# Mutating a nanobody against a DUF6974 domain protein

The nanobody covers a helical surface on a DUF6974 domain-containing protein from Alphaproteobacteria, where hydrophobic side chains lie among charged and polar ones. All structures and binding effects here are calculated, not measured.

Target sequence: MTKLMNVTIQTFKTENEMELSISRWDGVKDQFMPLFRDAGLVRYSTSKVWNREGQFQLLHVFEYRDQEAAEACIPIWQKIETKWKEKIENVTSGYRGVLIDQFNFDHHHH

Starting nanobody: QVQLQESGGGLVQAGGSLRLSCAASGSLSSDSTMGWYRQAPGKQREFVAISFEDLLLYAGSVKGRFTISRDNAKNTVYLQMNSLEPEDTAVYYCNVRDRGRDYWGQGTQVTVSA

Modelled complex:
């Protein structure tokens, strides 16, 4: 089985809309995570983009166990995204890839 | 601040149906979630279904057999469980997430005999 990756850039017009989106998601995200875990989401991370001055962007990275997991999870994310756009204007752009190489190093040490 | 009262569990034969109810005390925000989790003996608690506004989502193992619904006027969430299988045997917990806080019911036993 081959792991799949999805990288999504979510762009907001203002910092306030980005912060509202973070706060809204923080309030409910834990309720969705068991669904995604059970469907085969292996890792999900969100970060603020810091090297695009004047832009307000979130970077979402999704690692799926395999294609079946991605096909189960992605439609659920699309439903959540639709509910998000009803209240918070944003644009998303994403890339999906097949994982062909990966190294994991201990990140506890600096 | 929010208290949950579950009901509707019991013993049922495989292929049968049960309907769970969970009433929440107090006022819930428009961004609140109401949902159902379950825990079988010796296993970790697992997600069953969630209601967020009019978005209804299900674990793959119950999709097509279980239906979650929500009555906002009564602050009540329901789980209609059809075509029950022995593997559905568990304590079912109501969950509400509201304004960043989690609330859990006491649990109700569902036992599905072969």

Numbering runs sequentially along each chain, not by an antibody scheme. Mutations are always in the nanobody. Each mutant is compared with the parent sequence, meaning the best design so far, and is dropped unless it improves on it.

## 1. Leu55Lys

Leu55 in CDR2 rests against the target's Lys79, Ile80 and Lys83. Predicted affinity is much lower with lysine, and no reliable binding pose emerges. The likely problem is a positive charge between two target lysines, where leucine offers a hydrophobic partner for Ile80.

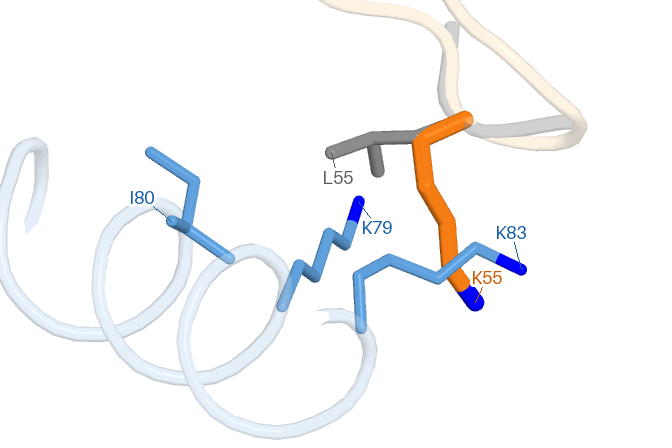
Leu55Lys overlaid on the parent pose near target Lys79, Ile80 and Lys83, with the old side chain gray, the new one orange and target residues blue. Throughout, dashed lines are the polar contacts of just the one model drawn; the description keeps to bonds found in a majority of the models.

## 2. Asn95Phe

Asn95 in CDR3 hydrogen-bonds to the target's Gln31. The mutation is predicted to impair binding. The complex becomes uncertain, perhaps because a bulky, nonpolar ring fits poorly beside that glutamine.

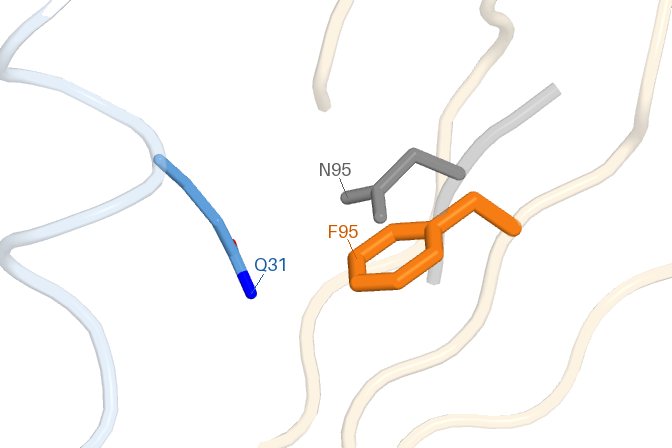
Asn95Phe beside target Gln31.

## 3. Phe52Leu/Asp54Phe

In CDR2, Phe52 contacts the target's Phe32, and Asp54 forms a salt bridge with its Lys83. The calculation strongly disfavors this pair and finds no dependable pose. Losing the aromatic contact, the charge pair or both could be responsible.

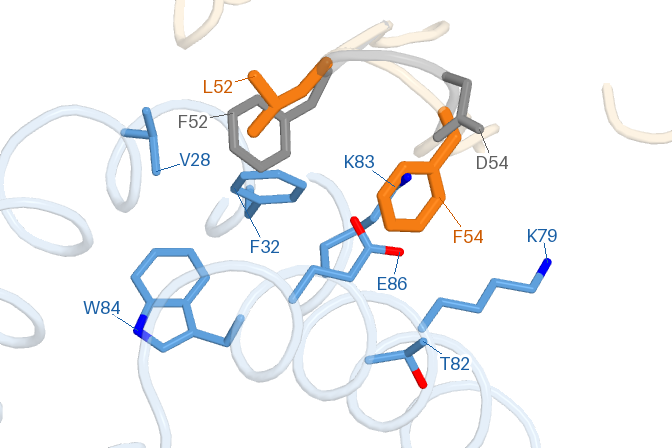
Phe52Leu/Asp54Phe overlaid on the parent pose, with target residues including Phe32 and Lys83.

## 4. Thr33Ser/Asn95Phe

Thr33 in CDR1 lies against the target's Val28 and Gln31, and Asn95 hydrogen-bonds to that same glutamine. This mutant is predicted to bind worse. Its pose is uncertain, as with Asn95Phe alone, so serine offers no rescue and its own effect is unclear.

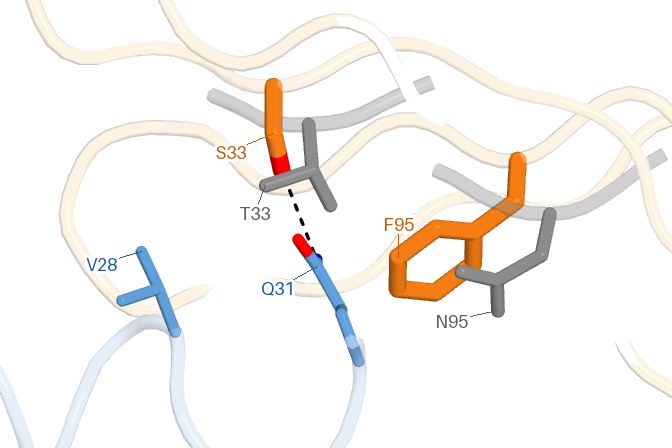
Thr33Ser/Asn95Phe near target Val28 and Gln31.

## 5. Asp102Gln

Asp102 in CDR3 only grazes the target's Gln31. With glutamine here, predicted affinity is lower. Gln102 has no lasting target contact, although the nanobody's Thr33 gains a hydrogen bond to Gln31. These contacts do not explain the decline.

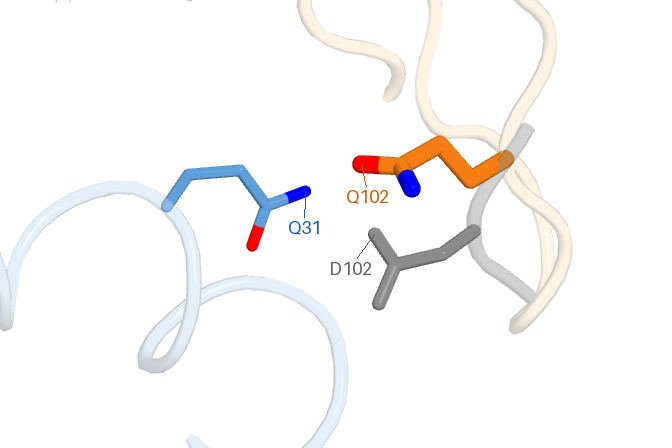
Asp102Gln near target Gln31.

## 6. Asp102Phe

The same aspartate, at the fringe of target Gln31, now becomes aromatic. This is disfavored by the calculation. Phe102 packs against the target's Asp30 and Gln31, and Thr33 again gains its hydrogen bond, so more contact need not help. A short, acidic side chain may simply suit this spot.

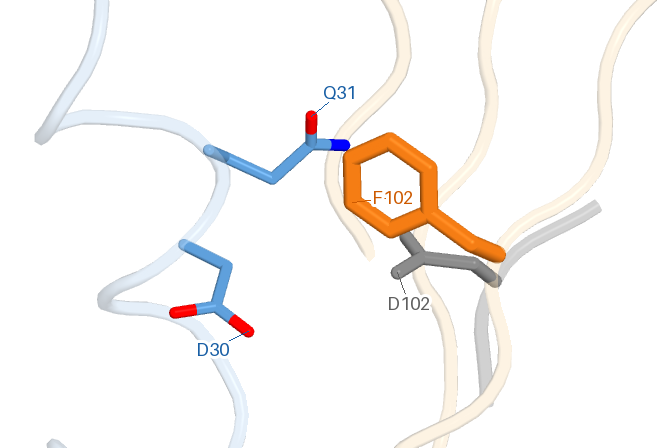
Asp102Phe with target Asp30 and Gln31.

## 7. Gly100Gln

Gly100 in CDR3 brushes the target's Gly27. The mutant is predicted to bind better and becomes the parent sequence.

Gln100 also just brushes Gly27. Elsewhere, Asp102 gains a hydrogen bond to target Gln31 while Asn95 loses its own, and Arg97 loses a salt bridge to target Asp30. Any benefit seems indirect, possibly a shift in the loop.

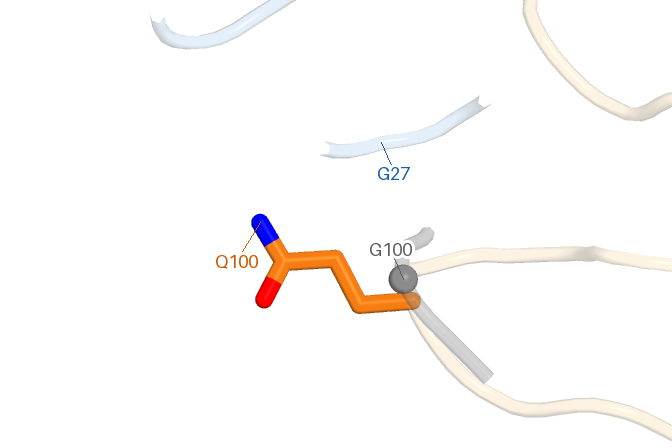
Gly100Gln near target Gly27.

## 8. Ser30Thr/Glu53Asn

Ser30 in CDR1 makes marginal contact with the target's Lys87. Glu53 in CDR2 forms salt bridges with target Arg24 and Lys87, though it also sits near the like-charged Glu86. Predicted affinity is far lower, and the model cannot place the nanobody reliably. Removing the charge that pairs with two basic residues is the more plausible cause, but neither mutation is tested alone.

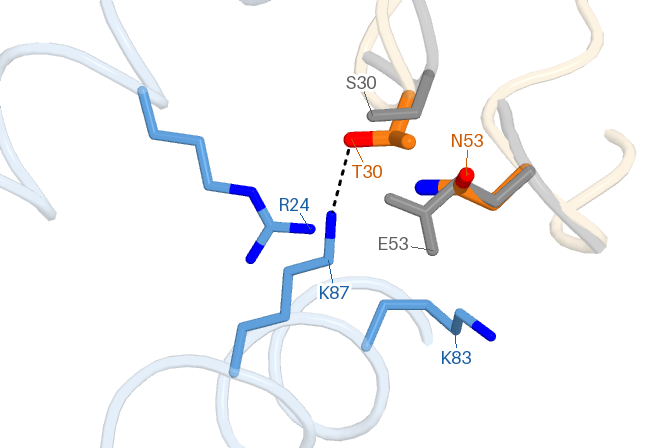
Ser30Thr/Glu53Asn with target Arg24, Lys83 and Lys87.

## 9. Ile50Val/Phe52Thr

In the current parent, Ile50 of CDR2 contacts the target's Gln31 and Phe32, while Phe52 contacts its Arg24, Val28 and Phe32. Together the mutations are predicted to impair binding severely. The nanobody adopts a different pose, with Val50 on target Leu35 and Thr52 on Leu35 and Lys79. The two smaller side chains probably cannot fill the original space around Phe32.

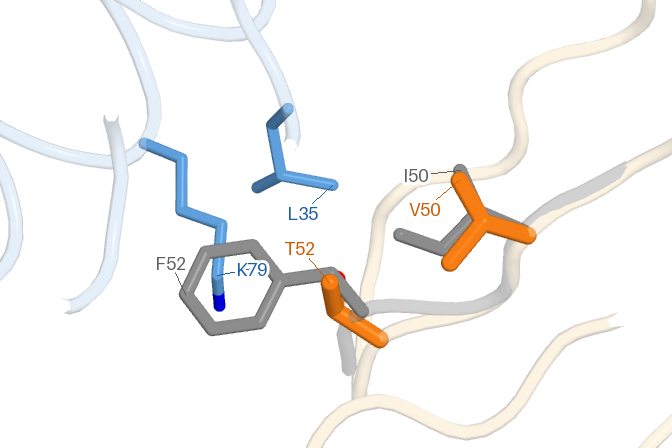
Ile50Val/Phe52Thr near target Leu35 and Lys79, with the old binder overlaid on the new pose.

## 10. Asp31Thr/Phe52Tyr

The nanobody's Asp31, in CDR1, forms salt bridges with target Arg24 and Lys87, and Phe52 lies against target Arg24, Val28 and Phe32. The calculation favors this combination, making it the new parent sequence.

Thr31 has no persistent target contact. Tyr52 keeps the packing on Val28 and Phe32 and hydrogen-bonds to Arg24. Thr33 gains packing and a hydrogen bond with target Gln31, and Leu57 reaches target Lys79, while Tyr37, Arg97 and Asp102 each lose a hydrogen bond. A ring with a polar tip plausibly suits a hydrophobic patch edged by arginine, though the credit cannot be divided between the mutations.

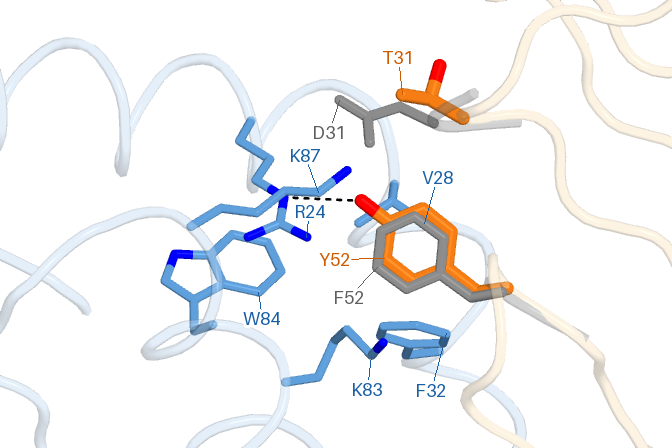
Asp31Thr/Phe52Tyr among target residues including Arg24, Val28, Phe32 and Lys87.

## 11. Ile50Gly/Arg97Lys

Ile50 sits on the target's Gln31 and Phe32. In this parent, Arg97 of CDR3 forms a salt bridge with target Asp30 and packs against Gln31. The double mutant is predicted to bind much worse, with no trustworthy pose. Glycine probably leaves a cavity, and lysine keeps the charge but lacks arginine's flat guanidinium group. Either could matter.

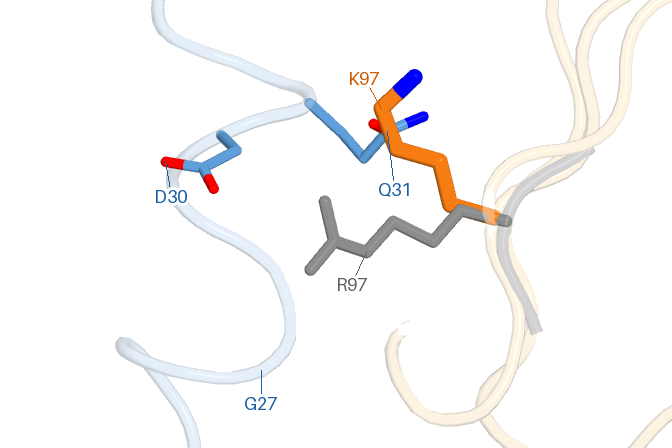
Arg97Lys overlaid on the parent pose near target Gly27, Asp30 and Gln31.

## 12. Asp54Ser/Asp102Glu

Asp54 pairs with the target's Lys83, and Asp102 lightly contacts its Gln31. Predicted affinity is lower for this mutant. Ser54 makes a hydrogen bond in place of the salt bridge, Glu102 remains peripheral, and the nanobody's Tyr37 loses its packing on target Pro34. The missing charge pair may contribute, but so may position 102, where both earlier replacements were disfavored.

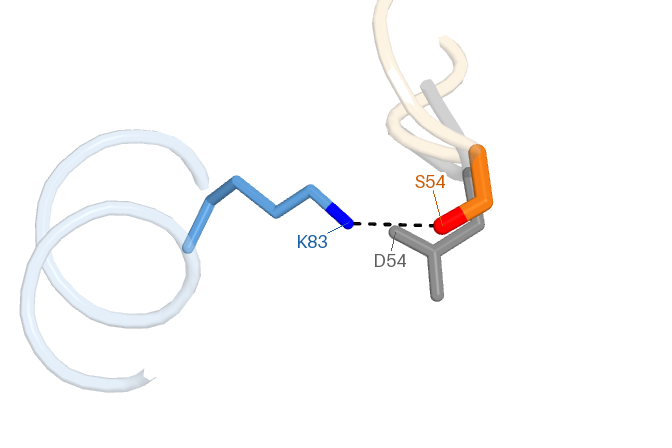
Asp54Ser beside target Lys83.

## 13. Gln100Gly

Gln100 has no consistent target contact in the current parent. Restoring glycine leaves predicted affinity about the same, so the parent keeps its glutamine. Gly100 makes no consistent contact either, and the earlier advantage of glutamine apparently does not carry over to this background.

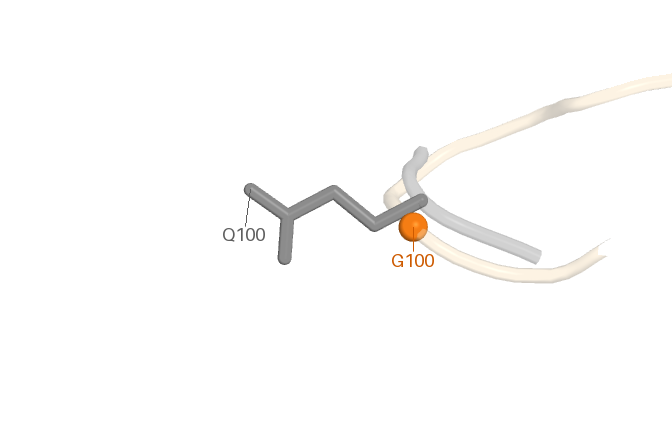
Gln100Gly, with no target residue close enough to draw.

## 14. Arg97Ala

Arg97 reaches the target's Asp30 with its charge and lies along Gln31. Alanine is heavily disfavored by the calculation, and no convincing pose remains. This single mutation shows that the position matters. The arginine's reach and packing may count as much as its salt bridge, which mutant 7 lost while improving.

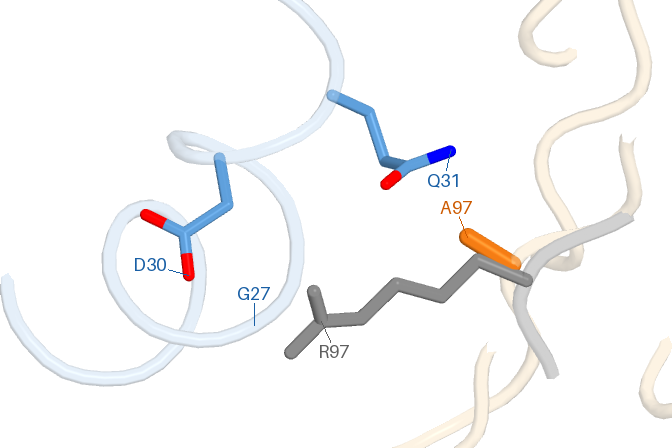
Arg97Ala overlaid on the parent pose near target Gly27, Asp30 and Gln31.

## 15. Tyr52His/Leu56Val

Tyr52 hydrogen-bonds to the target's Arg24 and covers its Val28 and Phe32, whereas Leu56 in CDR2 only skims target Lys79. The pair is predicted to impair binding greatly, leaving the pose unresolved. Histidine is the likelier culprit, being smaller and more polar on a hydrophobic patch, but a role for valine cannot be excluded.

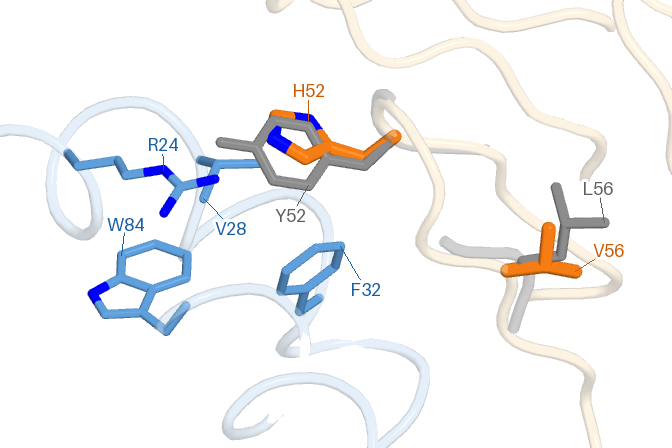
Tyr52His/Leu56Val overlaid on the parent pose with target Arg24, Val28, Phe32 and Trp84.

## 16. Ser29Ala/Gln100Gly

Neither Ser29 in CDR1 nor Gln100 keeps a regular contact with the target. Predicted affinity is higher, and both mutations are carried forward.

The new residues make no regular contact either. In the framework, Tyr37 gains a hydrogen bond to the backbone of target Gln31, the Arg45 backbone bonds to target Arg37, and Glu46 comes near the like-charged target Asp38. Thr33 loses its contacts with Gln31, and Asn95 loses a hydrogen bond to it. Since Gln100Gly alone was neutral, Ser29Ala probably drives the gain, perhaps through the shape of CDR1.

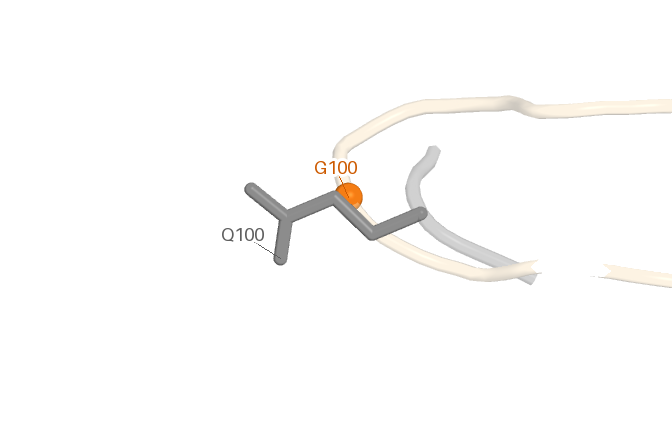
Gln100Gly, with no target residue within drawing range.

## What this target wants from a binder

Mutant 16 is the best design overall. It differs from the start by Ser29Ala/Asp31Thr/Phe52Tyr and is predicted to bind far better, with a confidently modelled interface.

Final nanobody: QVQLQESGGGLVQAGGSLRLSCAASGSLASTSTMGWYRQAPGKQREFVAISYEDLLLYAGSVKGRFTISRDNAKNTVYLQMNSLEPEDTAVYYCNVRDRGRDYWGQGTQVTVSA

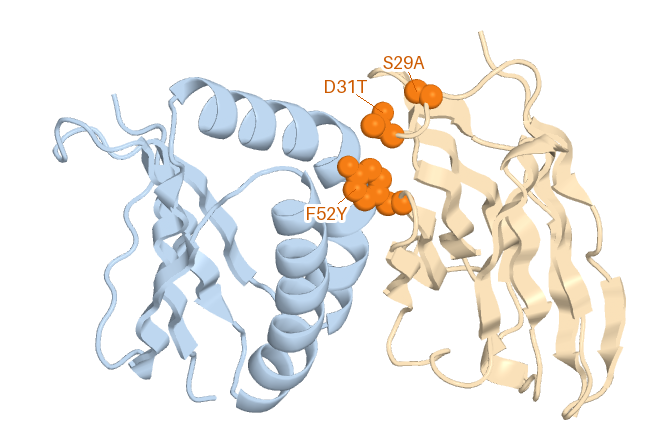
The final complex, with the target pale blue, the binder pale orange and side chains that differ from the start as orange spheres.

The predictions favor a hydrophobic center supplied largely by CDR2. The nanobody's Ile50, Tyr52, Leu55 and Leu57 together cover the target's Val28, Phe32, Leu35, Ile76, Ile80 and Trp84. Position 52 does best with a large aromatic ring, and tyrosine also bonds to target Arg24. Framework residues Tyr37 and Phe47, never mutated here, extend the packing to target Pro34.

At the rim, the calculations favor acidic residues at 53 and 54, facing the target's Arg24, Lys83 and Lys87, although that evidence comes from double mutants. The acid at nanobody position 31 appears dispensable alongside Tyr52. Near target Gln31, the preferred CDR3 residues are Arg97, Asn95 and Asp102, while position 100 accepts glycine or glutamine. Alanine at 29 seems to help indirectly.

The changes to avoid, by these predictions, are a positive charge at 55, a bulky ring at 95, a truncated side chain at 97, replacement of Asp102, and combinations that shrink the side chains at 50 or 52.